Biochemist: The target is a NUDIX hydrolase from Flavobacteriales.

Target sequence: MEKIDTFNIRVYGIIIHQDALLILKEPYAGEILFKFPGGGLEFGESLIEGLKRELKEELNLNLIEASHFYTQEEFMVSKFRANEQLLTIYYKAQVDNIEDLTKFDQAIQELIWVPLKELSTNHVNLPIDQVVVKKLLSELR

Starting minibinder: MTLAELYQRMTHKMKYILGIELDRVRAALGSDAPEPSDAEMREAVRLLYEGTYANSPLLKAWLEAQ

Structure prediction before any mutation:
Amino acid sequence: MEKIDTFNIRVYGIIIHQDALLILKEPYAGEILFKFPGGGLEFGESLIEGLKRELKEELNLNLIEASHFYTQEEFMVSKFRANEQLLTIYYKAQVDNIEDLTKFDQAIQELIWVPLKELSTNHVNLPIDQVVVKKLLSELR
Amino acid sequence: MTLAELYQRMTHKMKYILGIELDRVRAALGSDAPEPSDAEMREAVRLLYEGTYANSPLLKAWLEAQ
Repeated sequence: MEKIDTFNIRVYGIIIHQDALLILKEPYAGEILFKFPGGGLEFGESLIEGLKRELKEELNLNLIEASHFYTQEEFMVSKFRANEQLLTIYYKAQVDNIEDLTKFDQAIQELIWVPLKELSTNHVNLPIDQVVVKKLLSELR
Repeated sequence: MTLAELYQRMTHKMKYILGIELDRVRAALGSDAPEPSDAEMREAVRLLYEGTYANSPLLKAWLEAQ
């Protein structure tokens, strides 16, 4: 595929509990990703509805409040499907049942809690996620 | 369980990543038919299992029954 002809809109949650950030380790089409929880928006969903669905499906978490944190401003093409232009949106996510956190999505190999004091851009491996980590770190100071 | 029945039991994420694997299979074979064949889909399911969902009992069981 040589022509971009589709948007892939993705919504992600920033979940902080006891001063640690939740990061997922998972294989994804032959690569290992360290990423924020979330995924593709489906037709008929608002951004918040999509985030709520993703957190429930992947992690068994009930989203109760989300506040916008960052929207990708750069032009980006999907690494995995060359016809797809990415748009990614990140929300700080508040859940009411963090104790029920579960690896519901069987692609997830590990749930990683990174203490905010130790957080660096090396804890995620996608460039847009690294931008988000930089923004988080700037706000903690 | 048929391929169609397996597909209906897949999550949205599984279906999306299956599409990535299917693209790879069809590119490797030089396929330009408008619809994937059953053989192409079965190979994509195998790659989905190996590359992303090796912990899936659903995919493991289906592949072993084939």

Structural biologist: All structures and binding effects here are computed, not measured, and may be mistaken.

Biochemist: The first mutant changes the binder's I to F at position 20, D to E at 23, R to L at 24 and P to V at 57. What happens?

Structural biologist: Binder I20 rests against target A29, F80 and R81. D23 pairs with target R81, R24 hydrogen-bonds to the target's A29 backbone, and P57 grazes target Q106. Predicted binding is far weaker after the swaps. The mutant has no reliable placement, and no single swap can be blamed, so the starting design remains the baseline.

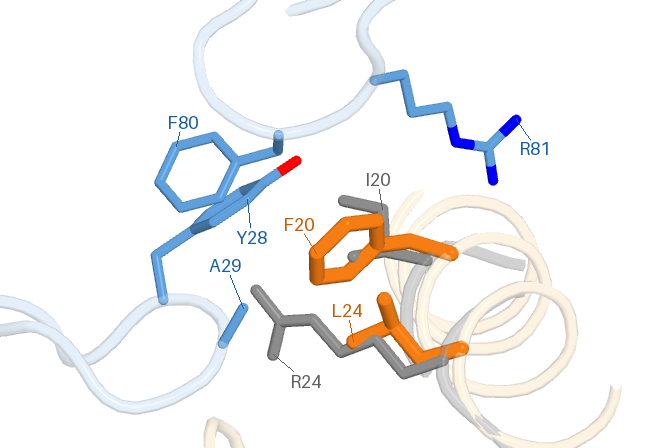
I to F at position 20 and R to L at 24 near target Y28, A29, F80 and R81, with old side chains gray, new ones orange and target residues blue. Throughout, dashed lines are the polar contacts of just the one model drawn; the description keeps to bonds found in a majority of the models.

Biochemist: What about N to Y at position 55?

Structural biologist: This binder loop residue only brushes target Q106. The predicted effect is strongly negative, leaving the binding arrangement uncertain. Perhaps the loop cannot accommodate a bulky ring.

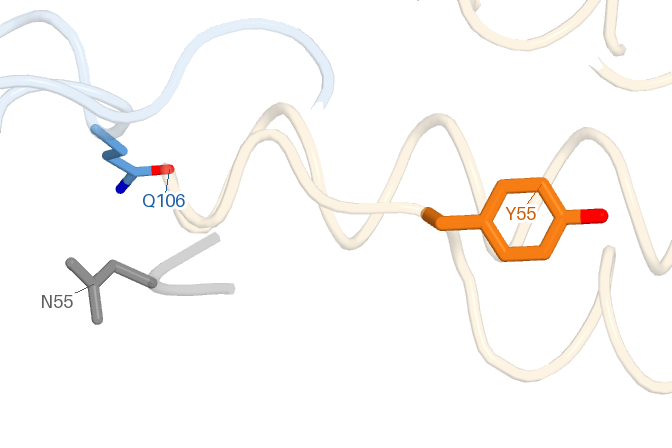
N to Y at position 55, overlaid on the baseline's pose beside target Q106.

Biochemist: And K to G at position 13?

Structural biologist: K13, on the binder's second helix, forms salt bridges with target E26, E58 and D105 and leans on target Y28. The swap is predicted to be very damaging, and no dependable complex emerges. Glycine presumably leaves that acidic cluster without its positive partner.

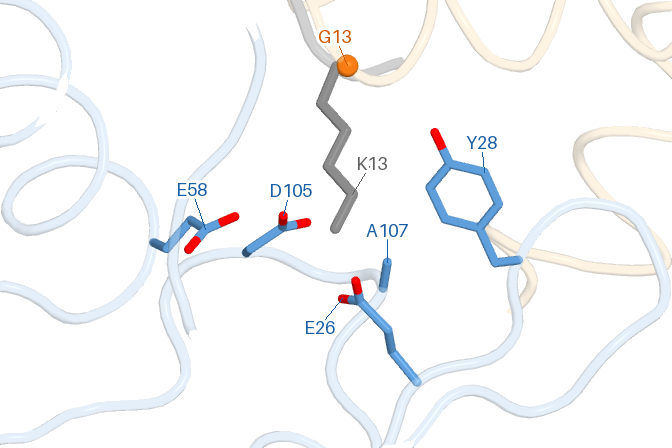
K to G at position 13, with target E26, Y28, E58 and D105.

Biochemist: How does S to P at position 56 fare?

Structural biologist: The binder's serine makes only glancing contact with target Q106. This mutant underperforms badly in silico and cannot be placed with confidence. Proline may force an unsuitable shape on the loop.

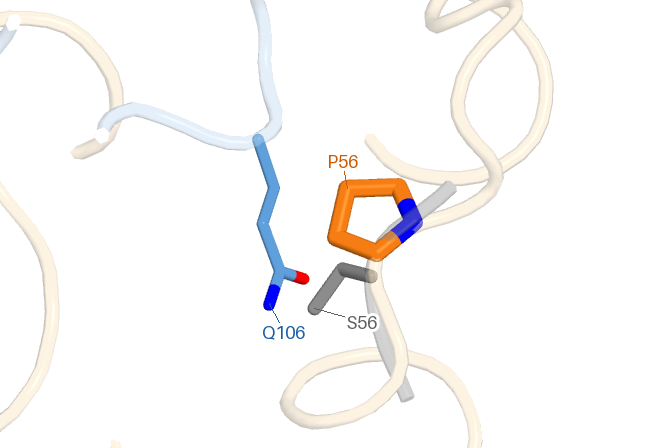
S to P at position 56, beside target Q106.

Biochemist: Suppose we combine G to E at position 19, R to H at 24, N to Q at 55 and P to T at 57.

Structural biologist: Binder G19 skims target R81, R24 bonds to the target's A29 backbone, and N55 and P57 graze target Q106. Predicted binding is about unchanged, so the baseline stays. Binder H24 has no lasting contact, the other new residues touch lightly, and binder E21 now rests on target A29. The R24 bond seems dispensable in this combination.

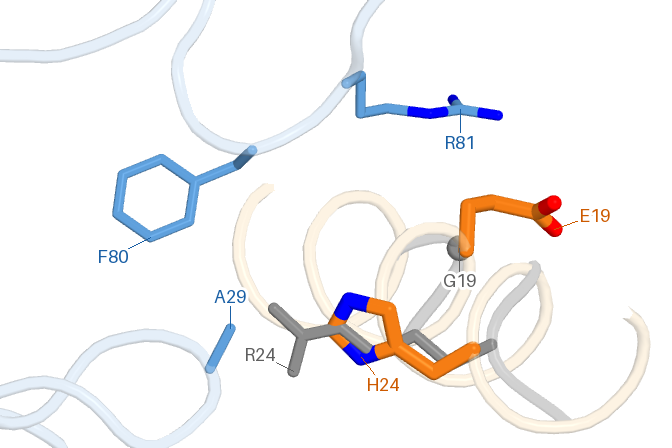
R to H at position 24 and G to E at 19, with target A29, F80 and R81.

Biochemist: Take H to T at position 12, Y to V at 16, Y to Q at 53 and S to T at 56.

Structural biologist: Binder H12 lies against target E42, while Y16 hydrogen-bonds to target N8 and E84 and contacts target R81. Binder Y53 bonds to target D105 and covers target Q106 and A107, and S56 brushes that glutamine. The mutant is predicted to bind far worse, with no trustworthy pose. Removing the rings may strip away too much contact surface, though the swaps' effects cannot be separated.

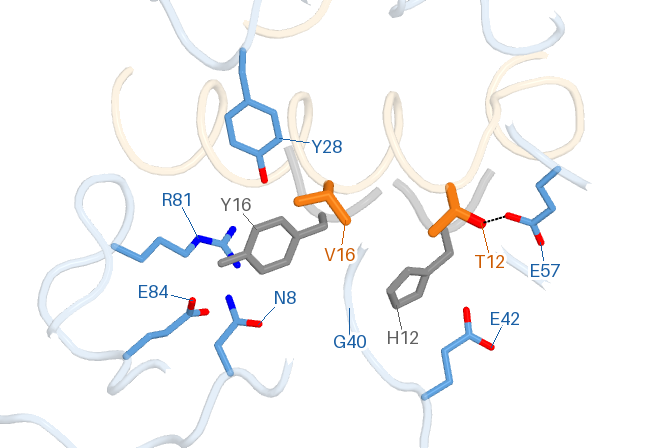
Y to V at position 16 and H to T at 12, with target N8, E42, R81 and E84.

Biochemist: What of Y to R at position 16, I to V at 17, Y to F at 53 and P to W at 57?

Structural biologist: The tyrosines make the bonds just described, binder I17 sits against target Y28 and A29, and P57 grazes target Q106. The predicted effect is negative. Binder V17 and F53 preserve the packing and W57 stays peripheral, but F53 cannot hydrogen-bond to target D105. Binder R16 pairs with target E84 but approaches target R10, and K13 loses its bridge to target E58. Repulsion and lost polar contacts could both contribute.

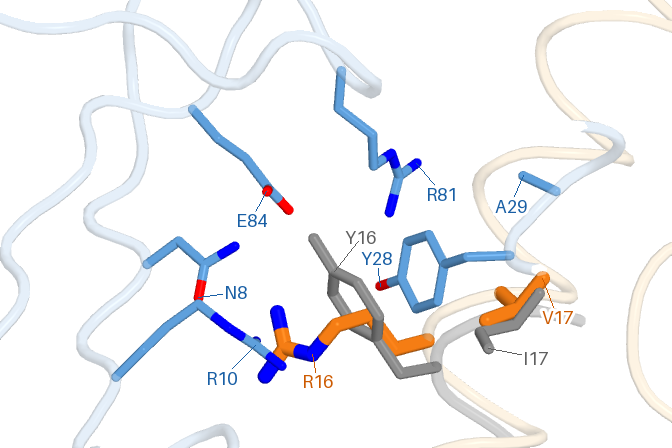
Y to R at position 16 and I to V at 17, with target R10, Y28, A29 and E84.

Biochemist: How about K to R at position 13?

Structural biologist: The lysine links the target's acidic cluster with target Y28. Predicted binding is weaker with arginine. It keeps the salt bridges but no longer lies against that ring, suggesting that shape matters here as well as charge.

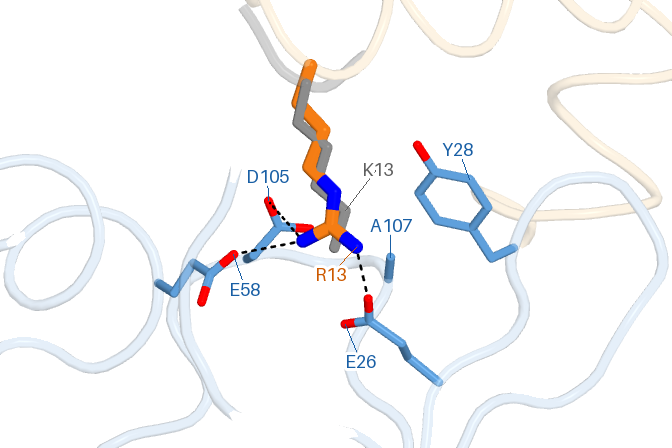
K to R at position 13, among target E26, Y28, E58 and D105.

Biochemist: And Y to L at position 16?

Structural biologist: The tyrosine engages target N8, R81 and E84. The leucine mutant underperforms in silico. Its side chain merely skims target R10, G40 and R81, and probably suits this polar patch poorly because it cannot form hydrogen bonds.

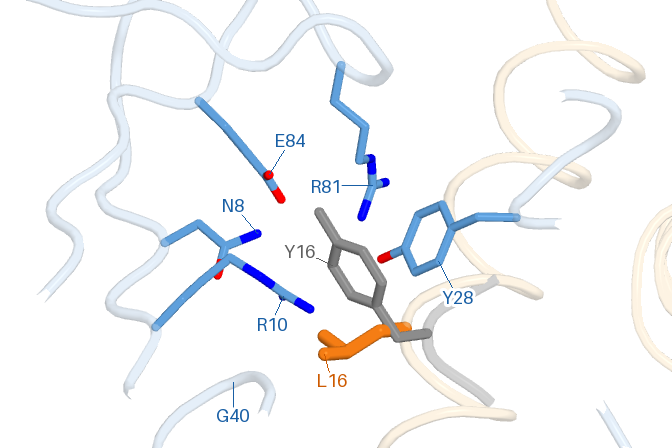
Y to L at position 16, with target N8, R10, G40, R81 and E84.

Biochemist: What does I to Y at position 20 do?

Structural biologist: The isoleucine nestles among target A29, F80 and R81. Tyrosine is predicted to bind worse. It retains target A29 and F80, and binder Y16 gains a backbone hydrogen bond with target R81. However, binder H12, K13 and D23 lose contacts with target E42, Y28 and R81, respectively. The larger ring may nudge the whole helix.

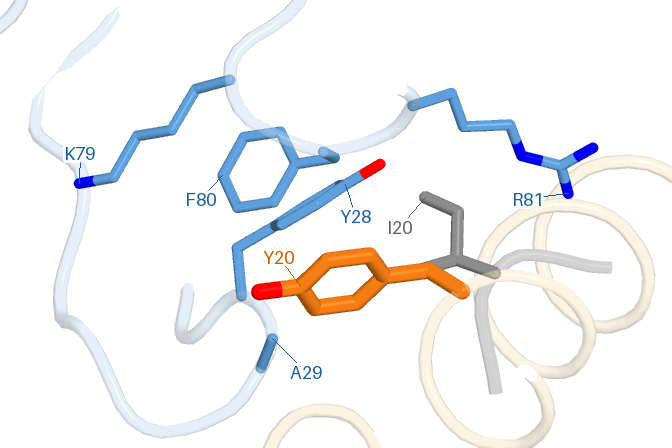
I to Y at position 20, with target Y28, A29, F80 and R81.

Biochemist: Consider D to N at position 23.

Structural biologist: The aspartate forms a salt bridge with target R81. The swap is predicted to be advantageous, and this mutant becomes the baseline. Binder N23 has no persistent contact, Y16 gains a backbone hydrogen bond with target R81, and Y53 loses its bond to target D105. These contacts do not clearly explain the gain.

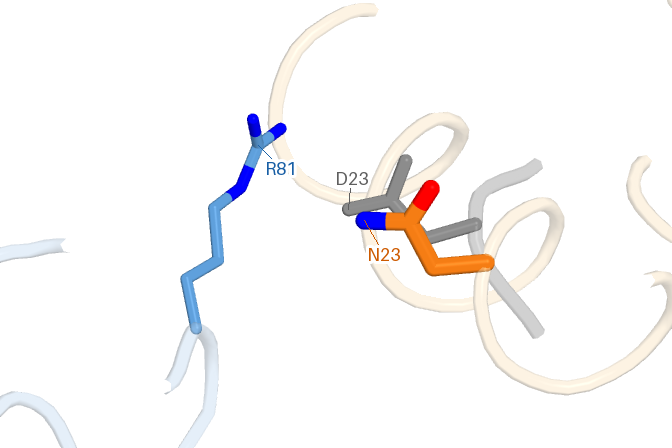
D to N at position 23, beside target R81.

Biochemist: From there, what about H to R at position 12?

Structural biologist: In this baseline the histidine hardly reaches target E42. The predicted effect is positive, so the swap is carried forward. Arginine lies against target E42 and forms salt bridges with it and target E57. That attraction likely outweighs repulsion from nearby target R53.

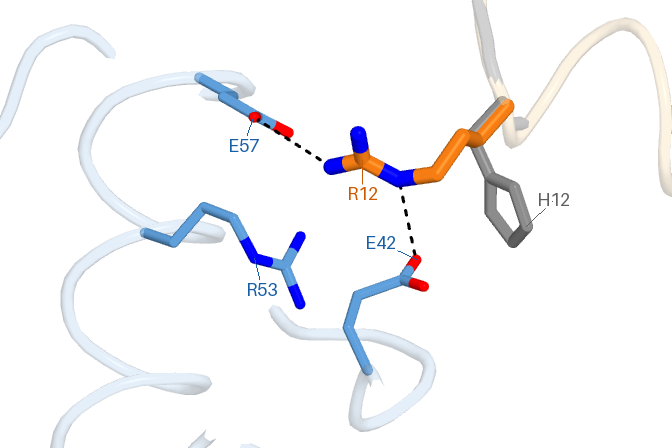
H to R at position 12, with target E42, R53 and E57.

Biochemist: And N to G at position 55?

Structural biologist: The asparagine lightly touches target Q106 and I108. Predicted binding is much weaker. Glycine still brushes target Q106, and binder Y53 regains its bond to target D105, so the contacts leave a drop this large unexplained.

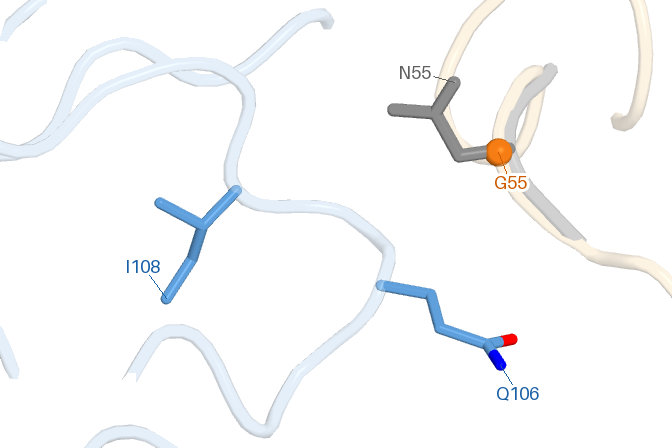
N to G at position 55, near target Q106 and I108.

Biochemist: What happens with T to Y at position 52?

Structural biologist: This threonine, on the binder's third helix, hydrogen-bonds to the backbone of target A29. The swap is predicted to be highly damaging, with no convincing placement. Tyrosine's hydroxyl probably sits too far out to replace threonine's.

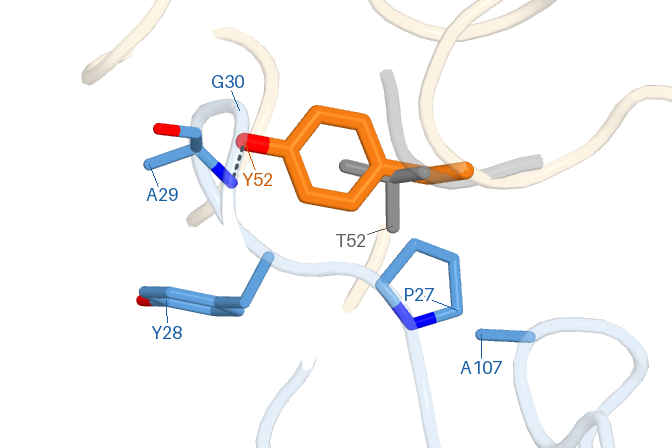
T to Y at position 52, with target P27, Y28, A29 and G30.

Biochemist: Now take Y to E at position 16, N to D at 23, G to H at 51 and N to G at 55.

Structural biologist: Binder Y16 bonds with target N8, R81 and E84, while N23 has no steady partner. Binder G51 shares a backbone hydrogen bond with target G30, and N55 skims target Q106 and I108. This mutant outperforms the baseline in silico and replaces it.

Binder E16 forms a salt bridge with target R10 and a hydrogen bond with target Y28, and D23 again pairs with target R81. Binder H51 keeps the backbone bond while adding packing against target A29 and G30. Binder I20 also picks up target A29, and Y53 bonds to target D105. Better charge matching and packing may explain the gain, but no swap earns individual credit. The set includes a previously damaging glycine and reverses an earlier gain, so either context matters or the other swaps compensate.

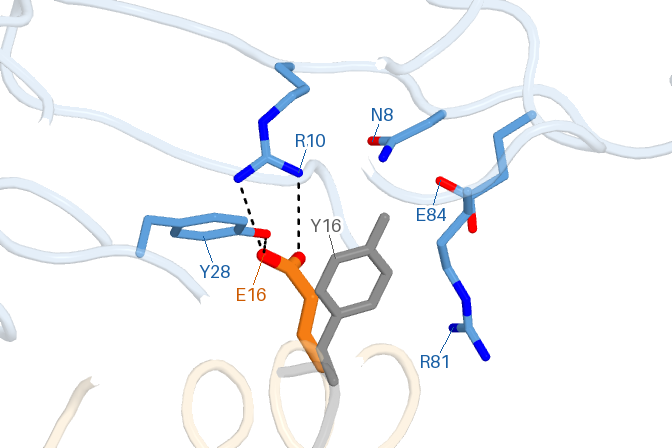
Y to E at position 16, with target N8, R10, Y28, R81 and E84.

Biochemist: How does E to D at position 21 fare?

Structural biologist: The glutamate only grazes target A29 and G30. The mutant is predicted to bind far worse, and its position on the target becomes uncertain. Such faint contacts do not explain why a shorter side chain costs so much.

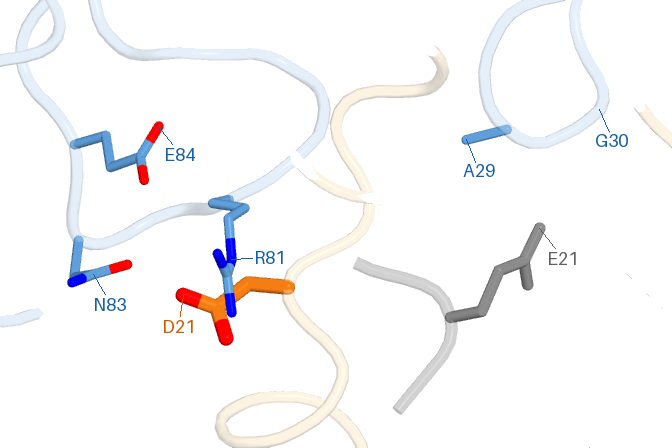
E to D at position 21, overlaid on the baseline's pose near target A29 and G30.

Biochemist: What about R to G at position 12, I to L at both 17 and 20, and P to V at 57?

Structural biologist: Binder R12 pairs with target E42, and P57 brushes target Q106. Both isoleucines contact target Y28 and A29, with I20 also reaching target F80 and R81. The predicted effect is strongly negative. Both leucines miss target A29, L20 also misses target F80, and V57 makes no stable contact. Binder G12 makes a backbone bond with target E57, while K13 loses its bridge to target D105 and its packing against target Y28. Together, the swaps may shift the helix.

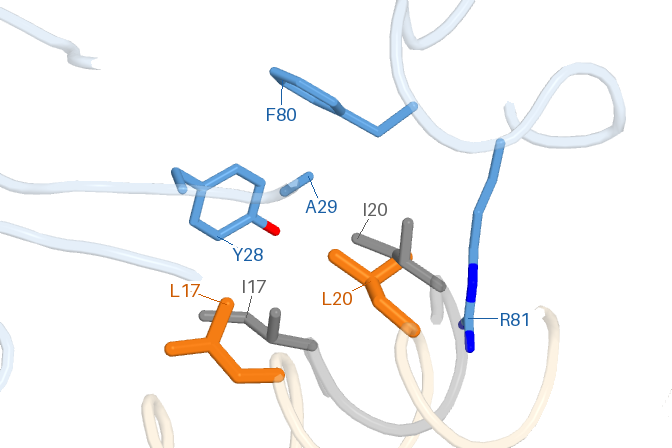
I to L at positions 17 and 20, with target Y28, A29, F80 and R81.

Biochemist: And G to A at position 55?

Structural biologist: The glycine just reaches target Q106. Alanine is predicted to be tolerated, with essentially no change, and the baseline keeps glycine. The same light contact persists, suggesting there is room for a methyl group but little for it to do.

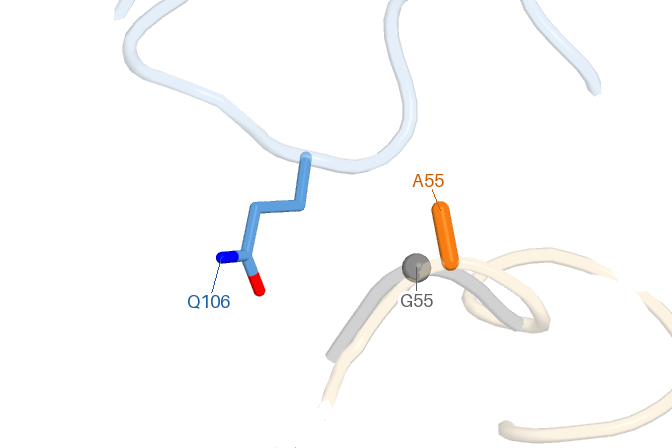
G to A at position 55, beside target Q106.

Biochemist: What does I to R at position 20 do?

Structural biologist: The isoleucine fits among target Y28, A29, F80 and R81. Predicted binding is far weaker. Arginine pairs with target E84, but leaves target Y28 and A29 and brings its charge close to target R81. Binder K13 also loses target Y28, and H51 its backbone bond to target G30. A long, charged side chain seems ill suited to this largely nonpolar spot.

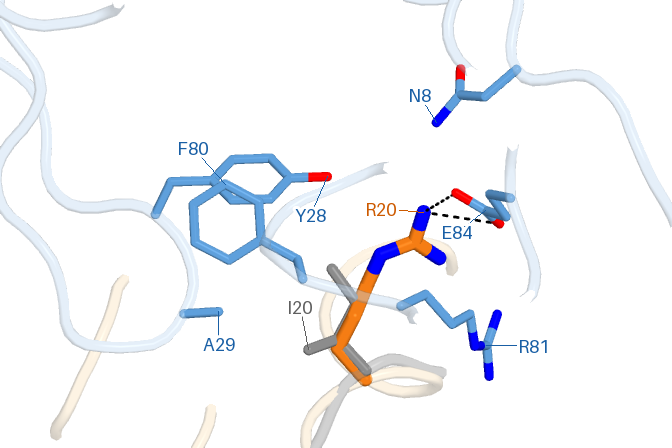
I to R at position 20, with target Y28, A29, F80, R81 and E84.

Biochemist: Which design comes out best overall?

Structural biologist: The current baseline, which is predicted to bind far better than the start. It carries H to R at position 12, Y to E at 16, G to H at 51 and N to G at 55, with position 23 back to aspartate.

Final sequence: MTLAELYQRMTRKMKEILGIELDRVRAALGSDAPEPSDAEMREAVRLLYEHTYAGSPLLKAWLEAQ

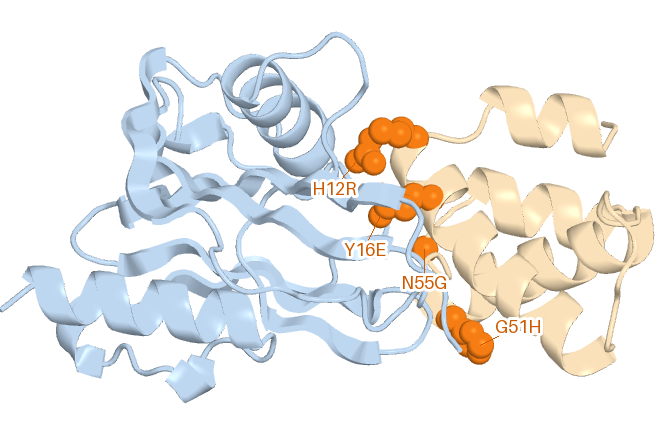
The final complex, with the target pale blue, the binder pale orange and side chains that differ from the start as orange spheres.

Biochemist: So what does this target want from a binder?

Structural biologist: The predictions favor a second helix that matches the target's charges: lysine at 13 for target E26, E58 and D105, arginine at 12 for target E42 and, within the best combination, glutamate at 16 for target R10. Isoleucines at 17 and 20 cover the patch around target Y28, A29 and F80. The salt bridge from binder position 23 appears optional.

Further along, binder H51 and T52 hydrogen-bond to the target's backbone at G30 and A29, and binder Y53 engages target D105, Q106 and A107.

The predictions argue against glycine or arginine at binder position 13, leucine at 16, aromatic or positive side chains at 20, tyrosine at 52 or 55, and proline at 56. They also favor keeping binder E21 and treating glycine at 55 with caution outside the final combination, since even residues that scarcely meet the target can strongly affect predicted binding.